Refining a minibinder against an AAA family ATPase

The target was an AAA family ATPase from Alphaproteobacteria, possibly a single domain of the protein. Its binding site took in several strands and the helices and loops around them.

Target sequence: MADLEQKAIGLLRITQIKVLVIDEVHNLLCGSHRDQRVILNTLRFLSNELRMSLVCFGVMEAREAIHGDVQLARRFEAFTLPRWSANQEFEDLIRAALRNLPLRQPSVLTAKSLRHILQATQGLTAGIFTMLNALTIATIENGREQITDDAVLQWTPLIQPEAAYS

Starting minibinder: LSEEEQLKILAEAAGKKIKKIASKVVKIVKEFLDKDKDKDKDKEKDKEKEKALKILEEHIEDLILRYMYDPDNGQIFVLKAN

Structure prediction before any mutation:
């Protein structure tokens, strides 16, 4: 870890790189509180001593780690990529997805069905596509080859782990 | 729909949001870099900087797309100029 970091810092200085994009920063911050502090201090060093702009992508765990360091938290602008909500962008997503399904009949859904999709998937993109794929398979198997409002409204996620453990 | 097809559909539907967020991220990066630079009169260096920022913006757009697809509440942190 430390040897690789030292080689990376030396290379960055030689090449005069001014921007560093760190993907999956939560993986660097997943260790003990002491290990997190080492990584956070390295980020502070890169910004202060090497005058580098930093862009980090991660998940909520990274946000929590960074906000645990008040000095560092003040220095970052944070953006959250939210779940889908009931708006035109979501309607456009569903409409585009439906046009691309391998079905013989066009699928047109009401606003009520769109709201049900959001509720069933919690607005998570991967979940939305999983639901649409499952509905597509079901309508191919029954021969209708069209996703209907009734099919959407009756669809239940196969897995609800939080409810299953109550 | 394959994952590649799903990402393409997402890019079409959310393209404006992705570009807007990426533009905000790159603006903060540019402000950071401008605050630290000496006054540089080299026009060719300014063109190279603009080209590099455009490449950066495209990279940021791709990462935003991927973080919209899978993780719940993806996070972006951008170091501010102080």
């Amino acid at each position: 870890m430390a040897d690789l970091e030292q080689k990376a810092i030396g290379l960055l200085r030689i090449t005069q790189i001014k921007v560093l994009v760190i993907d999956e920063v939560h993986n660097l911050l997943c260790g003990s509180h002491r290990d997190q502090r080492v990584i956070l201090n390295t980020l502070r060093f890169l910004s202060n001593e090497l005058r580098m702009s930093l862009v980090c992508f991660g998940v909520m765990e990274a946000r929590e780690a960074i906000h645990g360091d008040v000095q560092l938290a003040r220095r970052f602008e944070a953006f959250t990529l939210p779940r889908w909500s009931a708006n035109q962008e979501f309607e456009d997503l569903i409409r585009a997805a439906l046009r691309n399904l391998p079905l013989r009949q066009p699928s047109v859904l009401t606003a009520k069905s769109l709201r049900h999709i959001l509720q069933a998937t919690q607005g998570l993109t991967a979940g939305i596509f999983t639901m649409l794929n499952a509905l597509t398979i079901a309508t191919i198997e029954n021969g209708r080859e069209q996703i209907t409002d009734d099919a959407v409204l009756q669809w239940t996620p196969l897995i609800q782990p939080e409810a299953a453990y109550s | 729909l394959s994952e590649e097809e799903q990402l393409k559909i997402l890019a079409e539907a959310a393209g404006k949001k992705i570009k807007k967020i990426a533009s905000k991220v790159v603006k903060i990066v540019k402000e950071f870099l401008d605050k630290d630079k000496d006054k540089d009169k080299d026009k060719e260096k300014d063109k190279e900087k603009e080209k590099a920022l455009k490449i950066l913006e495209e990279h940021i757009e791709d990462l935003i797309l991927r973080y919209m697809y899978d993780p719940d509440n993806g996070q972006i942190f951008v170091l501010k100029a102080n």

The 82-residue binder laid two helices across the site and paired its own strand with the target's backbone. All structures and effects were computed, and nothing was measured in a lab. Each step made two substitutions in the best binder so far, called the parent.

Step 1 introduced G74S and F77S in the binder's strand, and the predicted interaction was weakened. Both positions kept their backbone hydrogen bonds. However, F77 had rested against target C56, A62, R63, I66, F76 and A78, whereas serine packed only against F76. Emptying this mostly nonpolar pocket probably caused the loss.

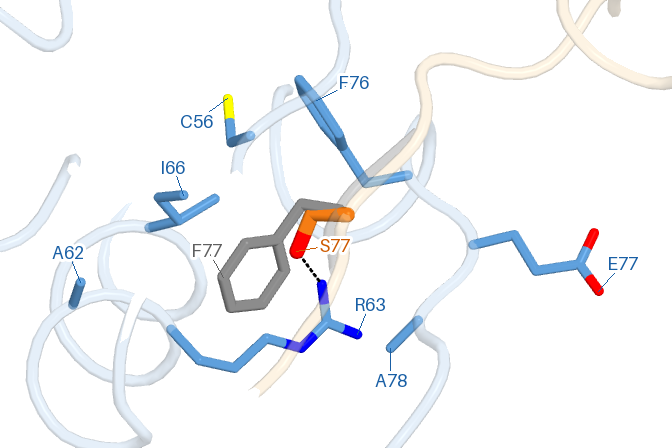
F77S beside target C56, A62, I66 and F76, with the old side chain gray, the new one orange and target residues blue. In every panel, a dashed line is a polar contact in that particular model; a bond that most other predictions lack is treated as absent in the text.

Step 2 brought A13V in the first helix and N73Q just before the strand, and the modelled interaction was reinforced. Valine kept alanine's contact with target L93 and also reached target D92, plausibly filling spare room. Q73, like the asparagine, only grazed the target around M60 and R83. Neither could be credited alone, and both entered the parent.

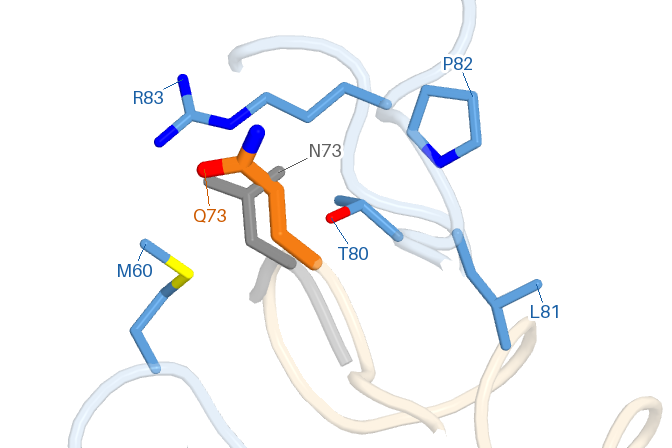
N73Q near target M60, T80, L81 and R83.

In step 3, I28Y in the first helix and F77L made no appreciable change to predicted binding, so the parent stayed. Tyrosine lay against target E77 and F79, as isoleucine had. Leucine lost target A62 and I66 but kept the rest of the pocket, suggesting that a sizeable hydrophobic group could stand in for the ring.

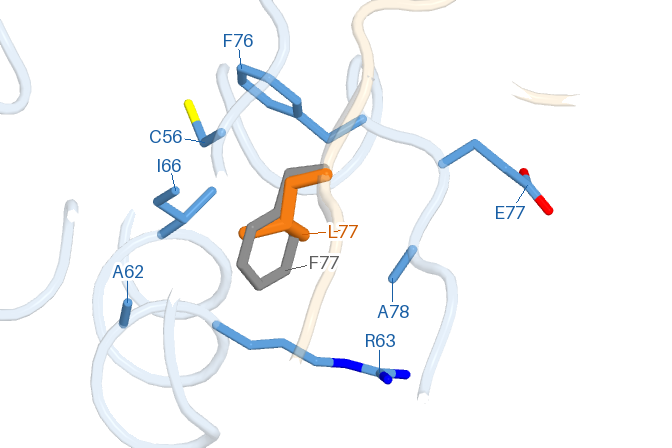
F77L among target C56, A62, R63, I66 and F76.

Step 4 tried I21L in the first helix and Q75M in the strand, giving a binder expected to match the parent, which was kept. Leucine settled against target F79, which isoleucine had only brushed. Methionine gave up glutamine's hydrogen bonds to target R63 and T80 but still lay against both, so those bonds appeared dispensable.

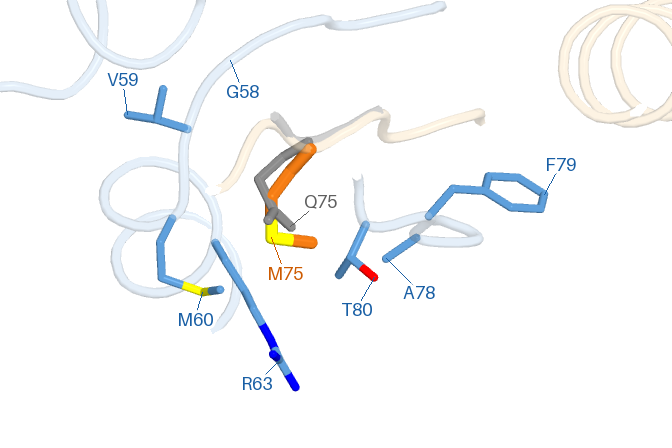
Q75M beside target V59, M60, R63 and T80.

With F32D in the first helix and K49I in the second, step 5 weakened the computed interaction. F32 had covered target R51, M52 and S53, while aspartate offered only a hydrogen bond to S53. K49 had hardly met target I17, and isoleucine found no stable partner, making the lost aromatic surface the likelier cause.

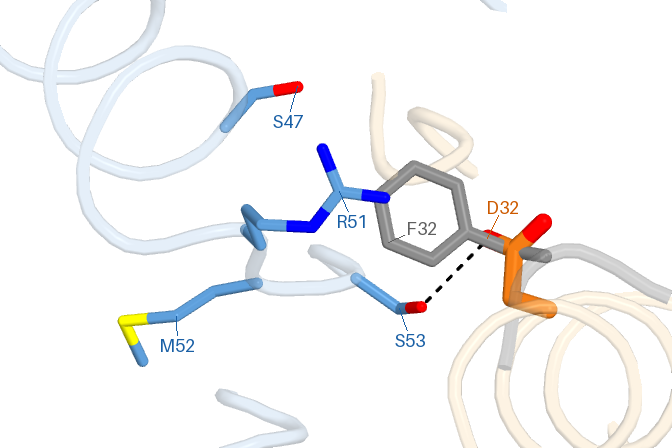
F32D next to target R51, M52 and S53.

Step 6 combined V29Y in the first helix with D72N in the loop before the strand, and the predicted interaction was severely undermined. Tyrosine kept valine's contact with target V19 and reached target S53, but binder F32 lost target R51 and M52, hinting at crowding. The uncharged N72 lost the salt bridge to target R83 and moved from target L124 to V59. Either substitution could have been responsible.

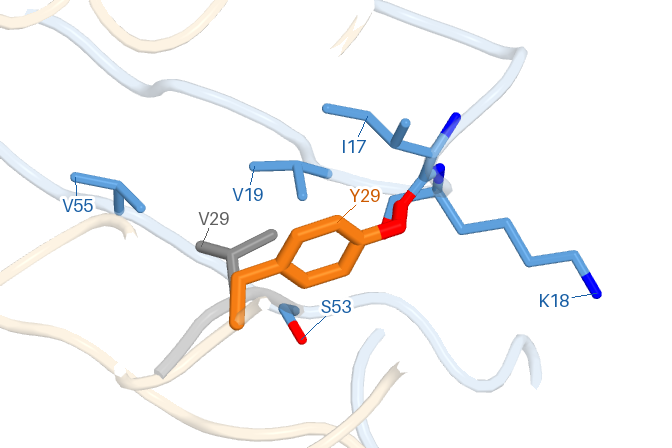
V29Y near target V19, S53 and V55.

For step 7, K17Q in the first helix and L79T in the strand, the computed change in binding was negligible, and the parent stayed. Glutamine lost the salt bridge to target E89. Threonine lost leucine's contacts with target S47 and R75 but added a hydrogen bond to the backbone of target L54. New salt bridges from binder R66 to target D23 and E24 may have compensated.

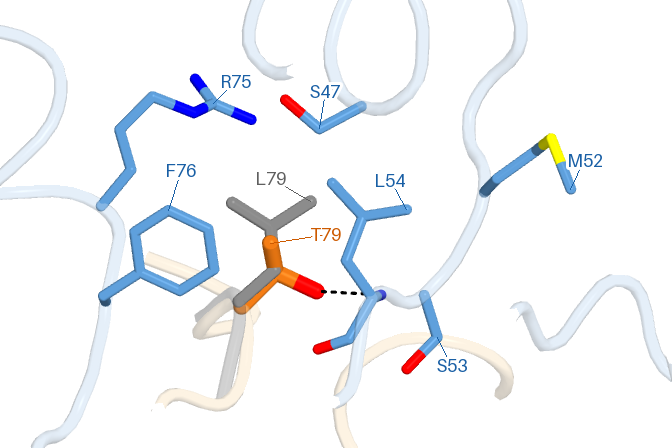
L79T beside target S47, L54, R75 and F76.

Step 8 made L1M at the N-terminus and Q75V, and the variant was predicted to bind more strongly than the parent. Methionine added target A97 to leucine's contacts with target N100, L101 and F129. Valine shed the hydrogen bonds to target R63 and T80 but kept the backbone bond to target G58. A flexible hydrophobic chain may have fitted the terminal patch better, and valine generally suits strands. Both were carried forward, their separate contributions unknown.

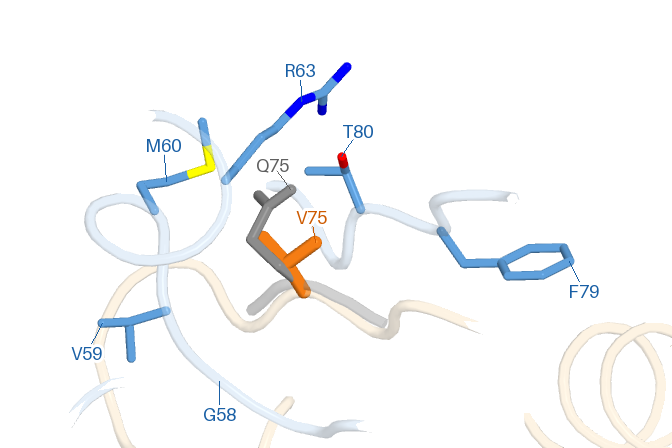
Q75V beside target G58, V59, M60 and R63.

In step 9, with K24E in the first helix and A52K in the second, the modelled interaction was preserved and the parent retained. Residue 24 still lay against target F79, and residue 52 against target Q16 and I17. These contacts apparently depended little on charge.

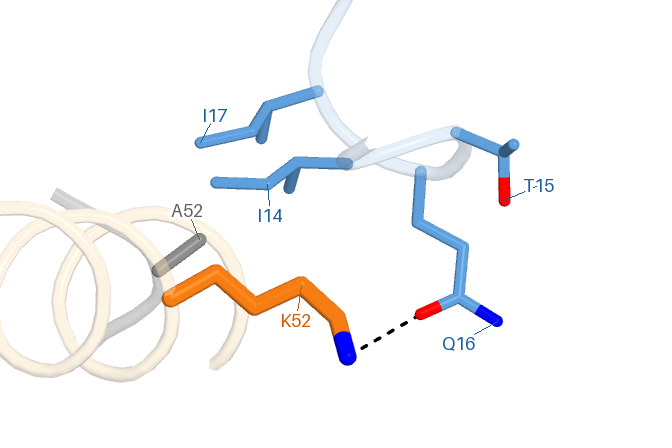
A52K next to target Q16 and I17.

Step 10 paired F32Y with N82Y at the C-terminus, leaving the predicted interaction undisturbed and the parent in place. Y32 covered the same target residues as phenylalanine and added a hydrogen bond to the backbone of target S47, consistent with the ring being what mattered. Y82 lost a hydrogen bond to target R75 at no evident cost.

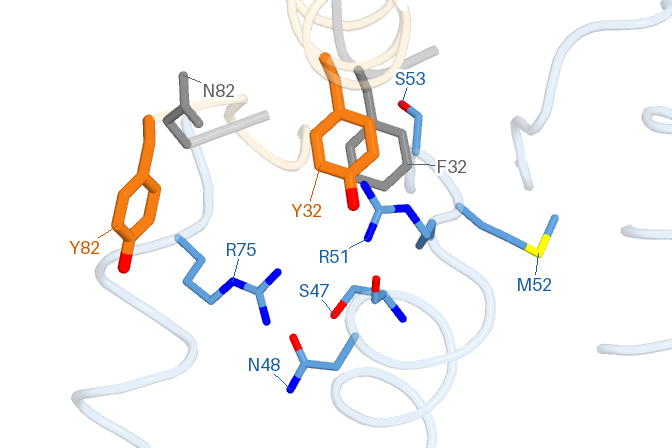
F32Y and N82Y with target S47, R51, M52, S53 and R75.

In step 11, K80Q and N82A, both just past the strand, decreased predicted binding. Glutamine kept lysine's packing on target R75, F76 and E77 but lost its hydrogen bond to the backbone of target R74. Alanine lost the bond to target R75. Since N82Y had done likewise without apparent harm, K80Q was the stronger suspect.

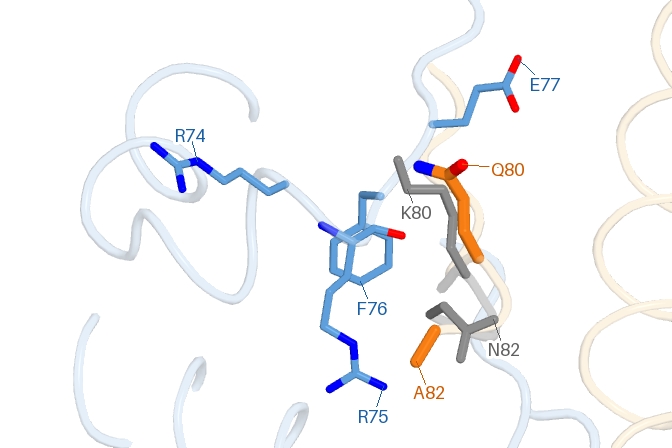
K80Q and N82A beside target R74, R75, F76 and E77.

Step 12 placed I76Y and F77L together in the strand, and the variant was expected to bind about as well as the parent, which stayed. Tyrosine added target L81 to isoleucine's contacts with target F57 and F79. Leucine again occupied much of the F77 pocket, this time losing target A62 and R63. The strand seemed to accept different hydrophobic shapes.

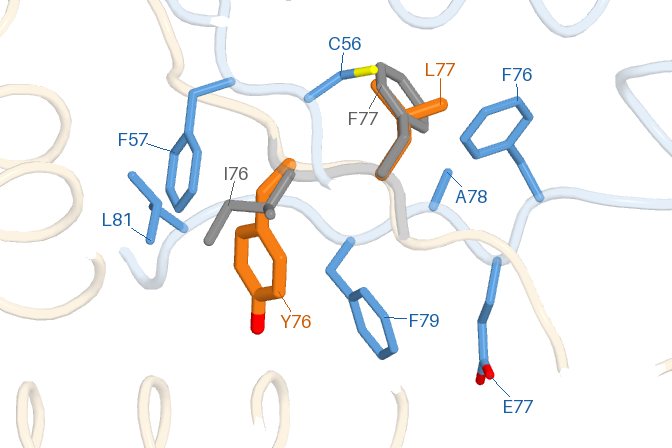
I76Y and F77L among target C56, F57, F76, F79 and L81.

With Y69A and D70G, where the second helix runs into a loop, step 13 strengthened the predicted interaction. Y69 had touched target A126 and F129 and made a backbone hydrogen bond with A126. Alanine only skimmed this region, as did residue 70 before and after. These contacts did not explain the gain, though smaller residues may have eased the turn. Both joined the parent.

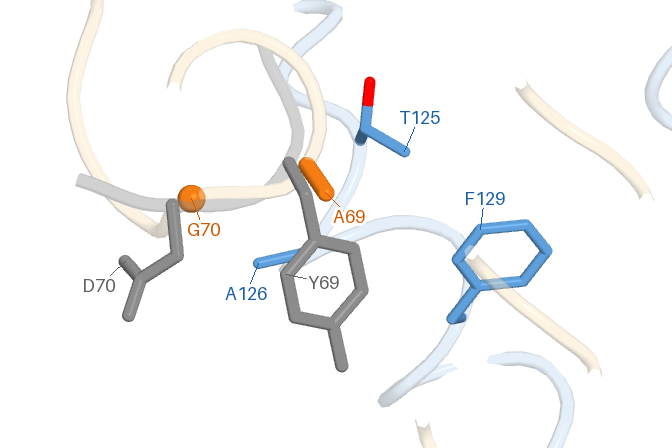
Y69A and D70G near target T125, A126 and F129.

Step 14 restored two starting residues through V13A and V75Q, and the computed interaction was undisturbed, so the parent kept its valines. Alanine lost target W84, E89 and D92 but held L93, while glutamine regained its hydrogen bonds to target R63 and T80. Either the effects cancelled, or the earlier gains owed more to N73Q and L1M.

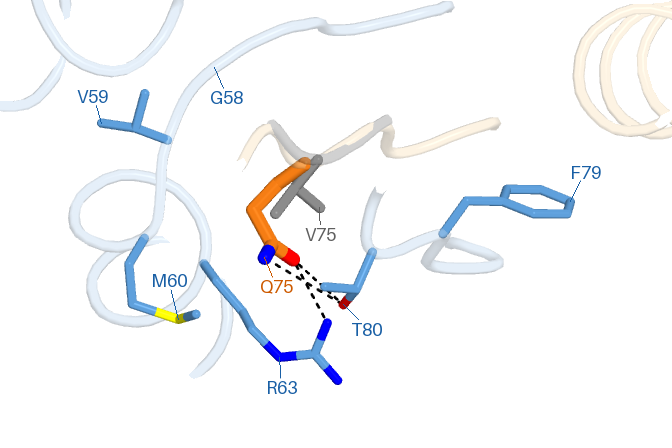
V75Q beside target V59, M60, R63 and T80.

In step 15, F32D and the second-helix substitution L53V lowered predicted binding. Aspartate again traded the ring's broad contact for a hydrogen bond to target S53, and the shorter valine no longer reached target I17. The repeated loss with F32D pointed to position 32, although it was never changed alone.

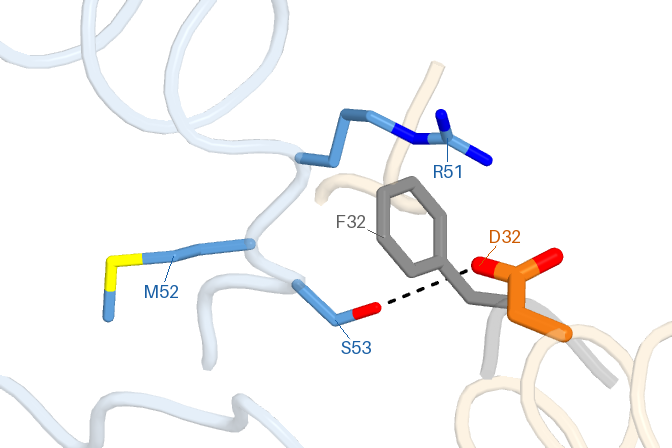
F32D against target R51, M52 and S53.

Step 16 put V13H and I28Y into the first helix, giving a binder predicted to equal the parent, which was retained. Histidine lost target W84 and E89 but stayed against D92 and L93, hydrogen bonding to the D92 backbone. Y28 again kept isoleucine's contacts with target E77 and F79. Both positions seemed to have room for a ring.

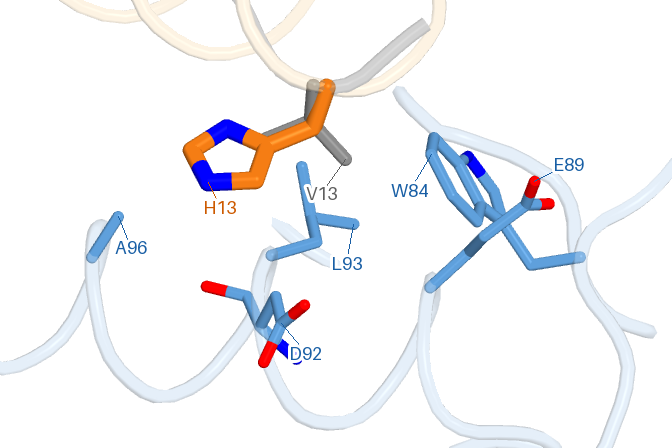
V13H near target W84, E89, D92 and L93.

In step 17, with M1Y and K24E, the modelled interaction was greatly weakened. Tyrosine kept methionine's contacts with target A97, L101 and F129, and added packing on target N133 and a hydrogen bond to the A97 backbone. E24 still touched target F79. The contacts did not account for the drop, but K24E had been tolerated in step 9, which cast suspicion on the rigid ring at position 1.

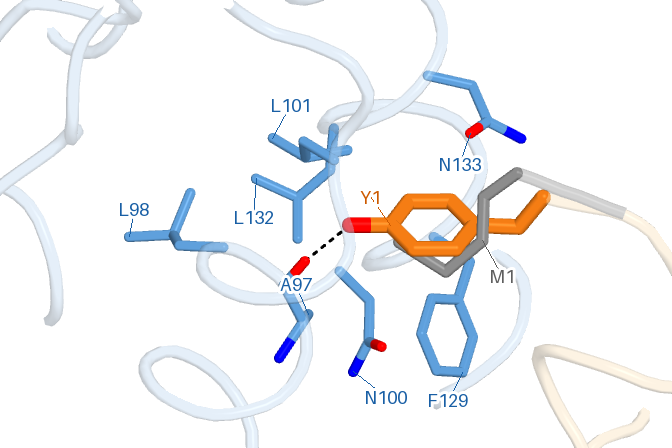
M1Y among target A97, L101, F129 and N133.

The best design came from step 13 and carried L1M, A13V, Y69A, D70G, N73Q and Q75V. Its interface was confidently modelled, and it was predicted to bind far better than the starting design.

Final minibinder: MSEEEQLKILAEVAGKKIKKIASKVVKIVKEFLDKDKDKDKDKEKDKEKEKALKILEEHIEDLILRYMAGPDQGVIFVLKAN

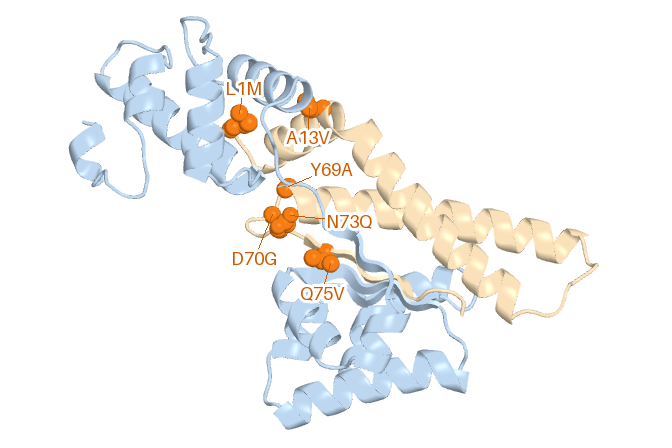
The final complex, with the target pale blue, the binder pale orange and side chains that differ from the start as orange spheres.

Against this target, the predictions favored a binder strand, residues 74 to 79, paired with the target backbone and anchored by phenylalanine or leucine at 77. They favored an aromatic ring at binder position 32 over target R51 to S53, methionine at 1 beside target L101 and F129, lysine at 80 reaching target R74, and small residues at 69 and 70. Binder Q73 ended up hydrogen bonded to target M60, L81 and R83. Hydrophobic I60, L63 and I64, together with Y67, covered target F57 from first design to last, but were never varied.

Binder positions 13, 28, 75 and 76 accepted varied side chains, and extra contacts alone did not ensure better predicted binding. The predictions argued against small polar residues at 32 and 77 and, less certainly, against tyrosine at 1 or glutamine at 80. The pairing of V29Y with D72N was also disfavored, although the best design's D72 lacked the salt bridge to target R83, so losing that bond may not have been the reason.